# Side-chain swaps in a nanobody against a NifU-like protein

The target was the NifU-like domain containing protein of Trichomonas vaginalis.

Target sequence: MLSVISHSTNSPVFANFFAKATKEFFDKVNAVIDERVRPVLQMDGGDIVLKDITDGIVSVQLTGHCSGCPSRKNTLNAGILGCLQEEFGEKEIVEIKELPLTE

Starting nanobody, numbered sequentially along the chain: QVQLQESGGGLVQAGGSLRLSCAASGSTDSIFYMGWYRQAPGKEREQVAGIFIGGLTFYADSVKGRFTISRDNDTVYLQMNSLKPEDTAVYYCAADLLGSWYSSDEYAYWGQGTQVTVSS

This is the structural model for those sequences.
């Protein structure tokens, strides 16, 4: 049974804008990150941590070697977003947000 | 050293298709990312699409759904469908090596470019 069914008919769209993902969905997204994203980053000395999914906004922290490589981060973030949207759909995965290192 | 050679450019009518190739040679084991850029006359060079060694792909918004990047060993392909006059540009292949992706904003290697011209 799909977990989406439990929320489909009785929840207003606005009520769901601030909802955190279920643990089940968080773990599914994290599994795709582990399989398809983390190995790419680790080959270049980096890493990724999934921090939160709220209202389809995926918050990650990118860690590793370079703290001052802004243009490359934008390319990577768009690639990660596309990967997750391919797997889960654009309704489920809306945006990716990179959290600052101080968070 | 890595050398990049683009091919597959040409003249095509709007709505048509072209397939670009970028063959990498030399010390290719260290390639982490290969991508396509384009530059139209009087404009700045812009990213089009790219592919990471693990298969993760990037597309610019202006080409998403029309262009597809793929890789076979040391050759990267850009399938360009539903071409528009606005796609007219010199297309450049670029590559970057393991360990340098986050350390530099400049790509390590560039091809010579291949002209794509889309007539209306």
């Amino acid at each position: 049974m799909l977990s989406v069914i439990s929320h489909s008919t009785n929840s207003p769209v606005f009520a769901n804008f601030f909802a955190k993902a279920t643990k089940e969905f968080f773990d599914k997204v994290n599994a795709v990150i582990d399989e398809r994203v983390r190995p790419v980053l680790q080959m270049d000395g980096g890493d990724i941590v999934l921090k939160d999914i709220t209202d389809g906004i995926v918050s990650v922290q990118l860690t590793g070697h370079c703290s001052g490589c802004p243009s490359r981060k934008n390319t990577l973030n768009a690639g990660i977003l596309g990967c997750l949207q391919e797997e889960f759909g654009e309704k489920e995965i809306v945006e990716i947000k990179e959290l600052p290192l101080t968070e | 050293q890595v050398q990049l050679q683009e091919s597959g450019g040409g003249l095509v009518q709007a709505g048509g298709s072209l397939r670009l190739s970028c063959a990498a040679s030399g010390s290719t084991d260290s390639i982490f990312y290969m991508g396509w850029y384009r530059q139209a006359p009087g404009k700045e060079r812009e990213q089009v699409a790219g592919i990471f060694i693990g298969g993760l792909t990037f597309y610019a918004d202006s080409v998403k759904g029309r262009f597809t990047i793929s890789r076979d060993n040391d050759t990267v392909y850009l399938q360009m469908n539903s071409l528009k006059p606005e796609d007219t540009a010199v297309y450049y292949c670029a590559a970057d090596l393991l360990g340098s992706w986050y350390s530099s904003d400049e790509y390590a290697y560039w091809g010579q470019g291949t002209q794509v011209t889309v007539s209306s």

Nothing here was measured experimentally; all structures and binding effects are computational predictions.

## Gly54Phe + Leu56Glu + Gly99Phe

In the binder's CDR2, Gly54 grazed target Val40 and Leu56 lay against target Gly79 and Cys83; in CDR3, the Gly99 backbone hydrogen-bonded to target Asp44. Relative to the starting design, the first incumbent, these swaps greatly weakened the predicted association. No reliable pose emerged. Charge on a nonpolar patch or bulk replacing glycine could have been responsible.

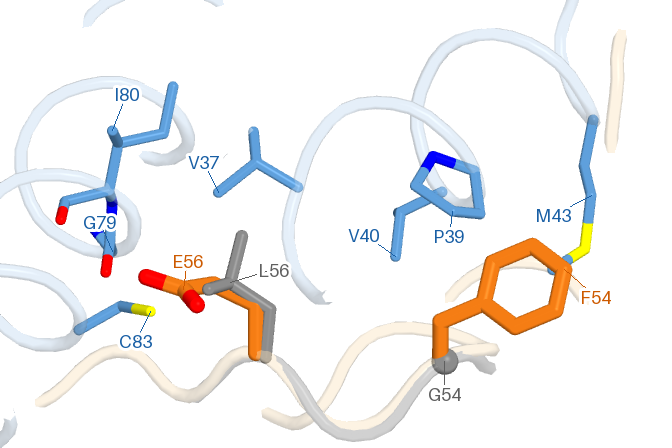
Gly54Phe + Leu56Glu overlaid on the earlier pose near target Val40, Gly79 and Cys83, with old side chains gray, new ones orange and target residues blue. These views use one predicted model apiece and draw its polar contacts as dashes; the text goes by what most predictions agree on, which may be fewer bonds.

## Phe32Tyr + Tyr102Gly + Ser104Glu

Phe32 in CDR1 rested on target Val40 and Asp44. In CDR3, Tyr102 met target Cys66 and Leu76, while Ser104 brushed target Cys69 and Arg72. This variant was predicted to bind better and became the incumbent.

Tyr32 kept the ring contacts and added a hydrogen bond to the target's Val40 backbone. Gly102 and Glu104 touched the target only lightly, and binder Trp101 lost its backbone bond to target Arg72. The added hydroxyl or a less crowded CDR3 may have helped, but neither was tested alone.

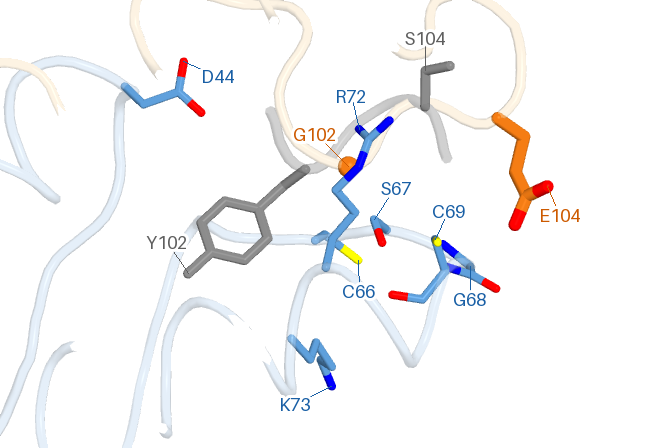
Tyr102Gly + Ser104Glu beside target Cys66, Cys69 and Arg72.

## Tyr33His + Trp101Leu + Gly102Lys

Tyr33 in CDR1 contacted target Thr75, binder Trp101 leaned on target His65 and Arg72, and binder Gly102 skimmed the target loop around Gly68. Introducing these swaps decreased predicted affinity. His33 preserved its contact, but Leu101 only grazed target His65 and Lys102 found no stable partner. Losing the broad indole surface was a plausible cause.

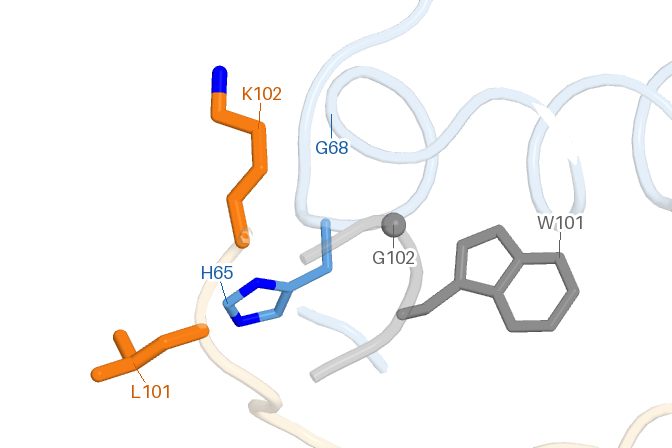
Trp101Leu + Gly102Lys near target His65 and Gly68, with the old binder overlaid on the new pose.

## Leu56Ile + Asp96Gly + Gly102Glu

Binder Leu56 covered target Gly79 and Cys83, Asp96 in CDR3 formed a salt bridge with target Arg72, and binder Gly102 skirted the target loop. Grafting these swaps onto the incumbent greatly loosened its modelled grip, leaving no dependable pose. Glycine cannot form the salt bridge, which probably contributed.

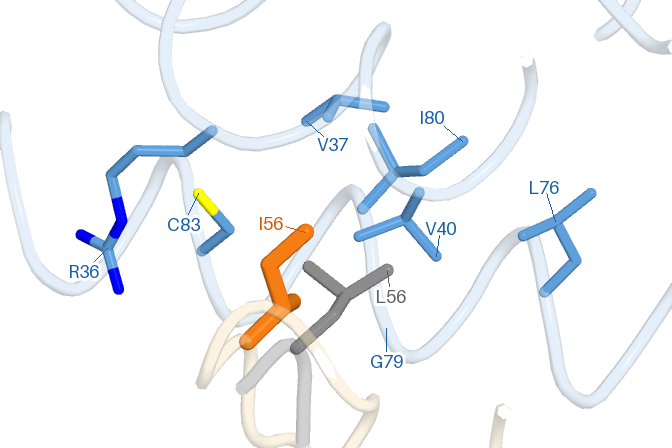
Leu56Ile among target Val40, Gly79, Ile80 and Cys83.

## Phe52Tyr

Phe52 in CDR2 sat against target Val40 and Leu76. The predicted effect of the swap was about neutral, so the incumbent stayed. Tyr52 retained those contacts and hydrogen-bonded to the target's Leu76 backbone. Burying a hydroxyl costs it contact with water, and the new bond may merely have repaid that cost.

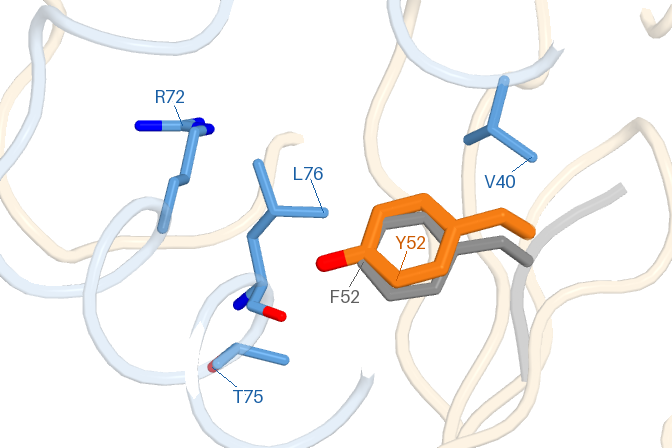
Phe52Tyr beside target Val40, Thr75 and Leu76.

## Leu98Met + Glu104Ile + Tyr107Val

Within CDR3, Leu98 pressed on target Met43 and Asp44, Glu104 brushed target Cys69, and Tyr107 brushed target Arg72. With these swaps, predicted affinity rose, and the variant became the incumbent.

Met98 and Val107 made only glancing contacts, but the Ile104 backbone bonded to target Arg72. Binder Tyr32 also reached target Met43, and binder Asp105 hydrogen-bonded to target Ser71. The benefit may have come from the loop settling differently, though no single swap could be credited.

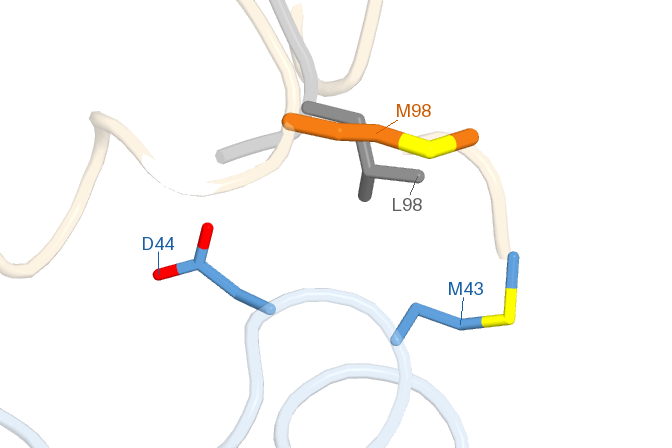
Leu98Met next to target Met43 and Asp44.

## Asp105Leu

Asp105 in CDR3 lay against target Cys69 and hydrogen-bonded to the backbone and side chain of target Ser71. Relative to the incumbent, the swap weakened the predicted association. Leu105 only grazed target Arg72, to which binder Ile104 and Glu106 lost their backbone bonds. Leucine resembles aspartate in shape, so the polar carboxylate appeared to be what secured this stretch.

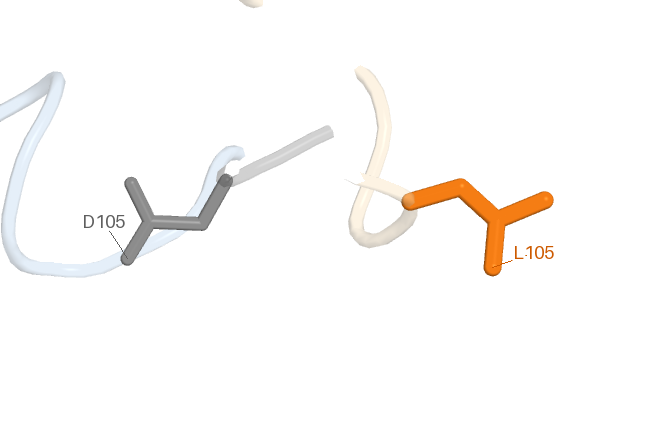
Asp105Leu with the old binder overlaid on the new pose and no target residue close enough to draw.

## Ile53Val + Leu97Val + Ser103Asn

Ile53 in CDR2 contacted target Met43. In CDR3, Leu97 lightly touched target Asp44, as Ser103 did target Cys66 and Cys69. This variant was predicted to bind far worse. Val53 kept its contact, Val97 grazed target Arg72 and Asn103 had no steady partner. Binder Tyr32 lost its hold on target Val40 and Met43, suggesting that conservative swaps can together disturb another loop.

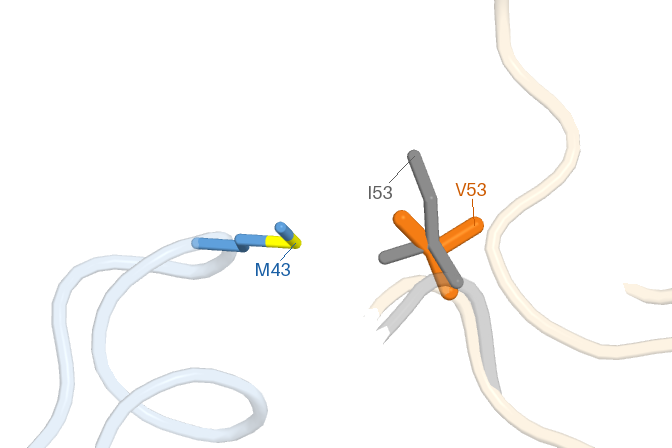
Ile53Val against target Met43.

## Gly54Leu + Gly99Leu + Ser103Asp

Binder Gly54 skimmed target Val40, the Gly99 backbone bonded to target Asp44, and Ser103 bordered target Cys66 and Cys69. Introducing these swaps sharply decreased predicted affinity.

Leu54 nestled against target Pro39 and Val40, and Leu99 against target Asp44, His65 and Arg72, while Asp103 made no lasting contact. The pose shifted, however, and binder Tyr32, Phe58 and Trp101 each lost packing. The added bulk may have displaced a better arrangement.

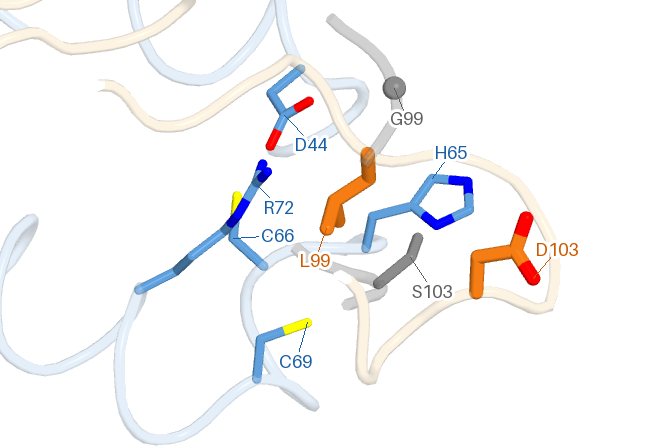
Gly99Leu + Ser103Asp near target Asp44, His65, Cys66 and Arg72.

## Asp105Gly

Binder Asp105 engaged target Cys69 and Ser71. Grafting glycine into its place greatly loosened the incumbent's predicted grip. Only a faint contact with target Cys69 remained there, while binder Ile104 lost its bond to target Arg72 and binder Trp101 left target Thr75. Removing the carboxylate probably unsettled neighboring residues too.

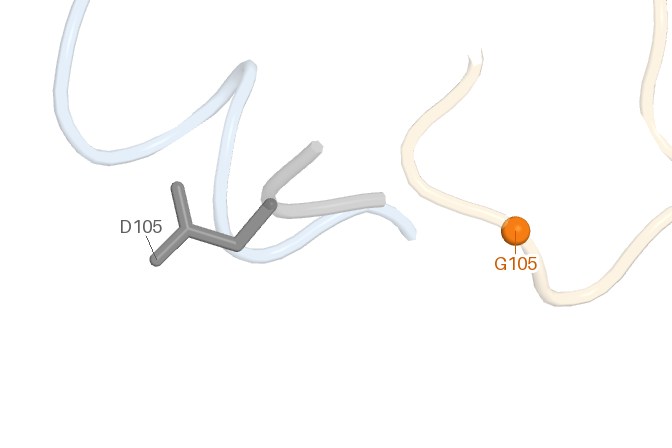
Asp105Gly with the old binder overlaid on the new pose and no target residue within drawing range.

## Ser103Phe

Binder Ser103 made only slight contact with target Cys66 and Cys69. The predicted effect of the swap was strongly detrimental. Phe103 still grazed target Cys69, and binder Phe52 gained contact with target Thr75, so the contacts did not explain the result.

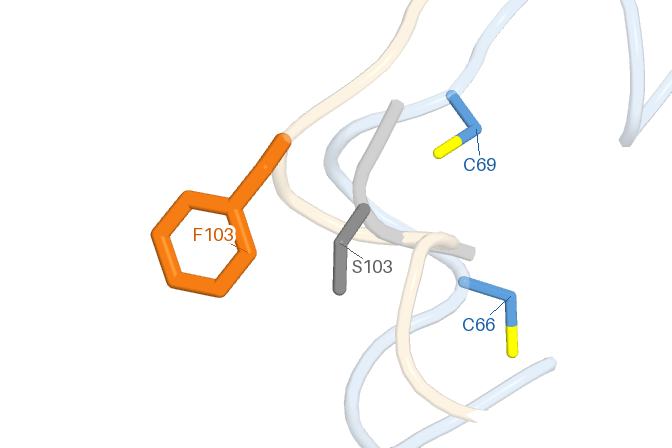
Ser103Phe beside target Cys66 and Cys69.

## Gly102Arg + Asp105Tyr + Glu106Lys

In this incumbent, the Gly102 backbone bonded to target Asp44 and Cys66, Asp105 held target Ser71, and the Glu106 backbone bonded to target Arg72. With these CDR3 swaps, predicted affinity fell steeply. None of the new residues kept those bonds, and binder Trp101 slipped off target Arg72 and Thr75. Extra positive charge near that arginine may have compounded the losses.

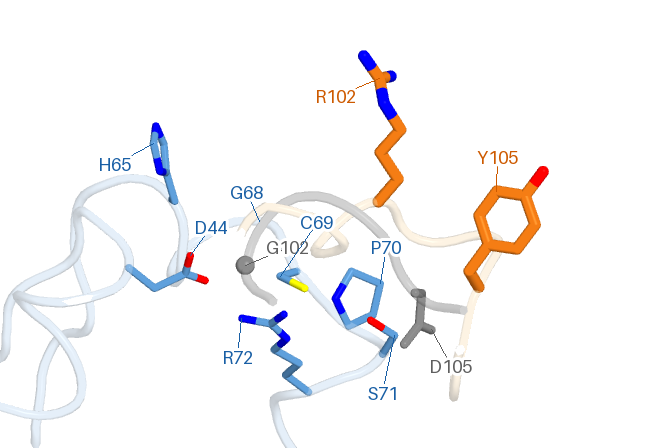
Gly102Arg + Asp105Tyr near target Asp44, Cys69, Ser71 and Arg72.

## Leu97Asn + Trp101Gln + Val107Glu

Binder Trp101 rested on target Arg72 and Thr75, while Leu97 brushed target Asp44 and Val107 brushed target Arg72. Relative to the incumbent, the swaps greatly weakened the computed association. Asn97 had no steady partner, Gln101 and Glu107 made only marginal contacts, and binder Ile104 and Asp105 lost hydrogen bonds. Removal of the indole was again a plausible, unisolated cause.

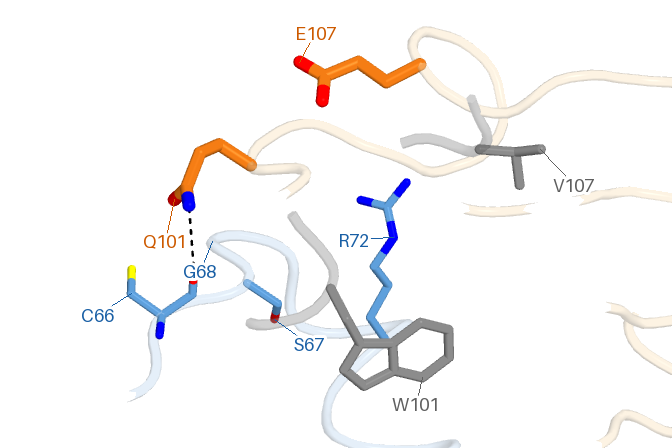
Trp101Gln + Val107Glu near target Cys66 and Arg72, with the old binder overlaid on the new pose.

## Asp96Thr

Binder Asp96 lay against target Arg72 and paired with its charge. This variant was predicted to bind worse. Thr96 made no persistent contact, and binder Trp101 lost target Arg72 and Thr75 while gaining target Leu62. The salt bridge may both have supplied attraction and positioned the arginine for the tryptophan.

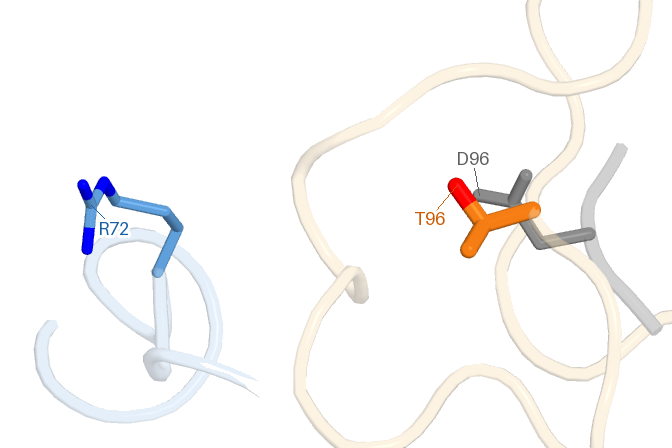
Asp96Thr beside target Arg72.

## Ile104Ser

Binder Ile104 hydrogen-bonded to target Arg72 through its backbone. Reintroducing the original serine increased predicted affinity, and this variant became the incumbent.

The backbone bond persisted, while binder Phe52 gained target Thr75 and binder Trp101 gained target Leu76. Binder Asp105 traded its bond to the target's Ser71 side chain for packing. A small polar residue may have suited a position that worked through its backbone. Isoleucine had arrived in a successful combination without being the best choice itself.

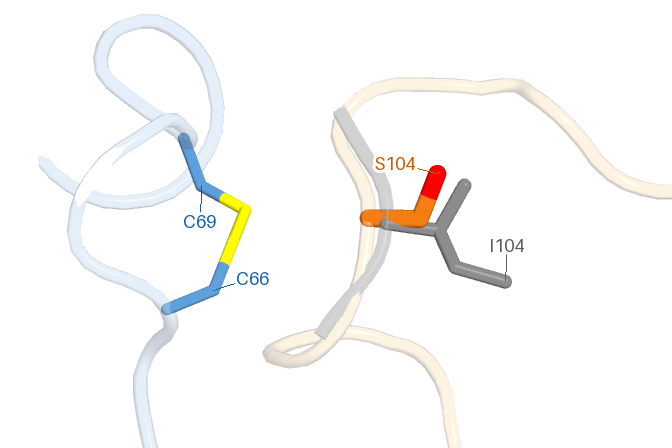
Ile104Ser near target Cys66 and Cys69.

## Phe58Leu + Asp96Gln + Asp105Val

Phe58 in CDR2 covered target Thr75 and Ala78, binder Asp96 paired with target Arg72, and binder Asp105 bonded to the target backbone at Ser71 and Arg72. Grafting these swaps onto the incumbent greatly loosened its predicted grip. No trustworthy pose was found. Losing both carboxylates was the likely reason, since replacing either alone had been costly.

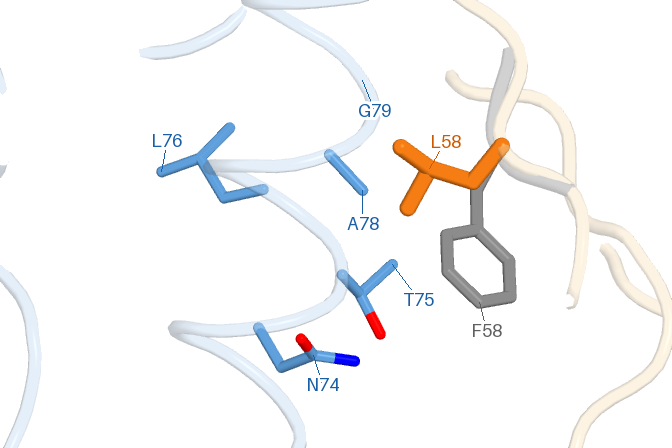
Phe58Leu overlaid on the earlier pose near target Thr75 and Ala78.

## Asp96Arg + Trp101Phe + Asp105Gly

Binder Asp96, Trp101 and Asp105 all engaged target Arg72, with the tryptophan also reaching target Asp44, Thr75 and Leu76. The predicted effect of the swaps was severely detrimental, and the binder could not be placed with confidence. Arg96 may have repelled the target arginine just as its other partners were reduced or removed.

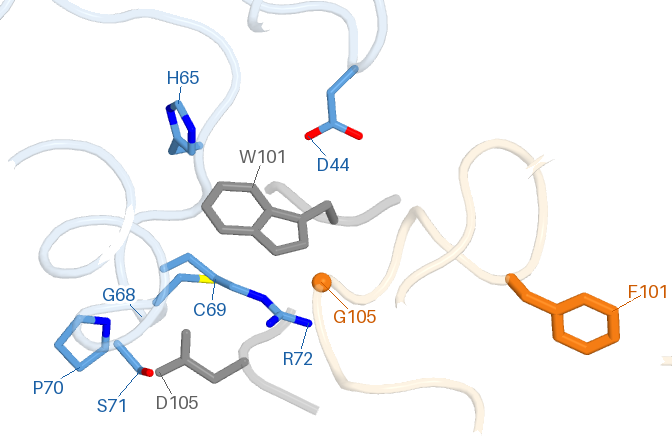
Trp101Phe + Asp105Gly overlaid on the earlier pose near target Asp44, Ser71 and Arg72.

## Asp105Tyr

Binder Asp105 fitted against target Cys69 and Ser71 and bonded to the target backbone. With tyrosine there, predicted affinity fell sharply. Tyr105 merely skimmed target Gly68, Cys69 and Arg72, and binder Phe52 lost target Thr75. Like leucine and glycine, tyrosine apparently could not stand in for a compact hydrogen-bond acceptor.

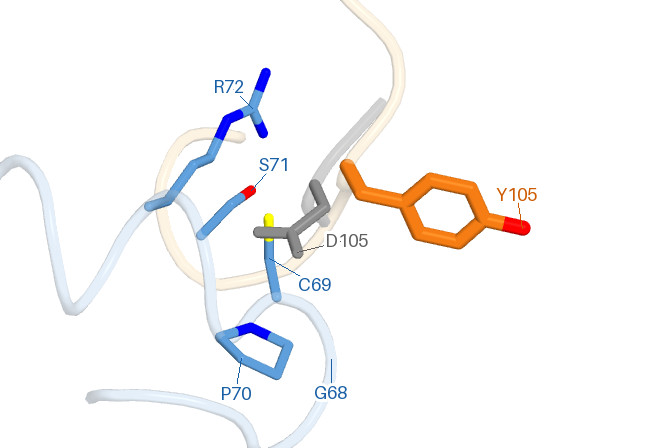
Asp105Tyr beside target Cys69, Ser71 and Arg72.

## Tyr33Arg + Gly54Ile + Leu97Arg

Binder Tyr33 leaned on target Thr75, while Gly54 grazed target Val40 and Leu97 grazed target Asp44. Relative to the incumbent, these swaps greatly weakened the predicted association. Without a credible pose the cause remained uncertain; added positive charge near target Arg72 and crowding at binder position 54 were both possible.

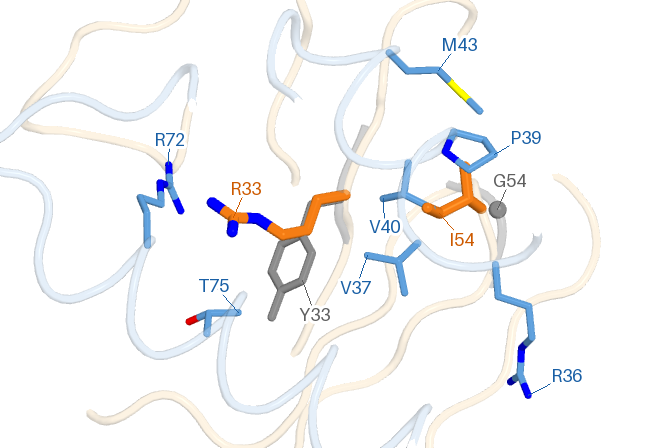
Tyr33Arg + Gly54Ile overlaid on the earlier pose near target Val40, Arg72 and Thr75.

## Phe32Tyr + Leu98Met + Tyr102Gly + Tyr107Val

The best design overall was the Ile104Ser variant, which differed from the start by these four swaps. It was predicted to bind far better than the starting nanobody, with a confidently modelled interface.

Final sequence: QVQLQESGGGLVQAGGSLRLSCAASGSTDSIYYMGWYRQAPGKEREQVAGIFIGGLTFYADSVKGRFTISRDNDTVYLQMNSLKPEDTAVYYCAADLMGSWGSSDEVAYWGQGTQVTVSS

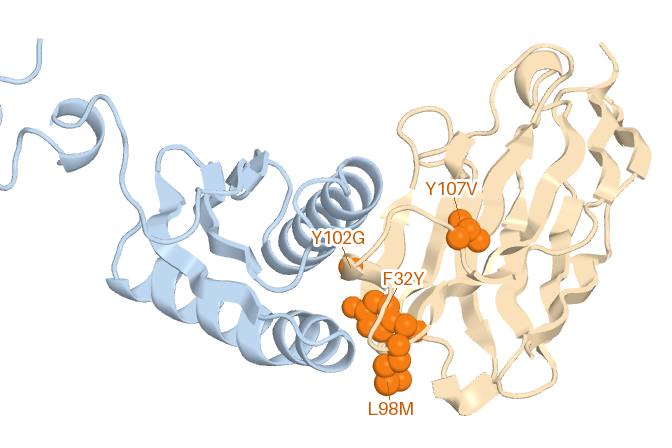
The whole complex, with the target pale blue, the binder pale orange and side chains that differ from the start as orange spheres.

On the target's helices, the predictions favored aromatic and aliphatic binder side chains. Tyr32 and Ile53 met target Met43, with the tyrosine also bonding to the target's Val40 backbone. Binder Tyr33, Phe52 and Phe58 gathered around target Thr75, which framework Gln47 hydrogen-bonded, and binder Leu56 covered target Gly79 and Cys83.

In CDR3, single swaps gave the clearest support to two aspartates: Asp96 to pair with target Arg72, and Asp105 to bond to the target backbone at Ser71 and Arg72. They also favored serine over phenylalanine at binder position 103 and over isoleucine at 104. Combined swaps pointed less firmly to a large aromatic at 101 and glycines at 99 and 102, in a segment whose backbone bonded to target Asp44 and Cys66.

The predictions argued against removing either aspartate and, more tentatively, against adding positive charge around target Arg72 or bulk at binder positions 54, 99 and 102. They favored a binder that kept its packing on the helices while small residues and well-placed carboxylates held CDR3 close to the target.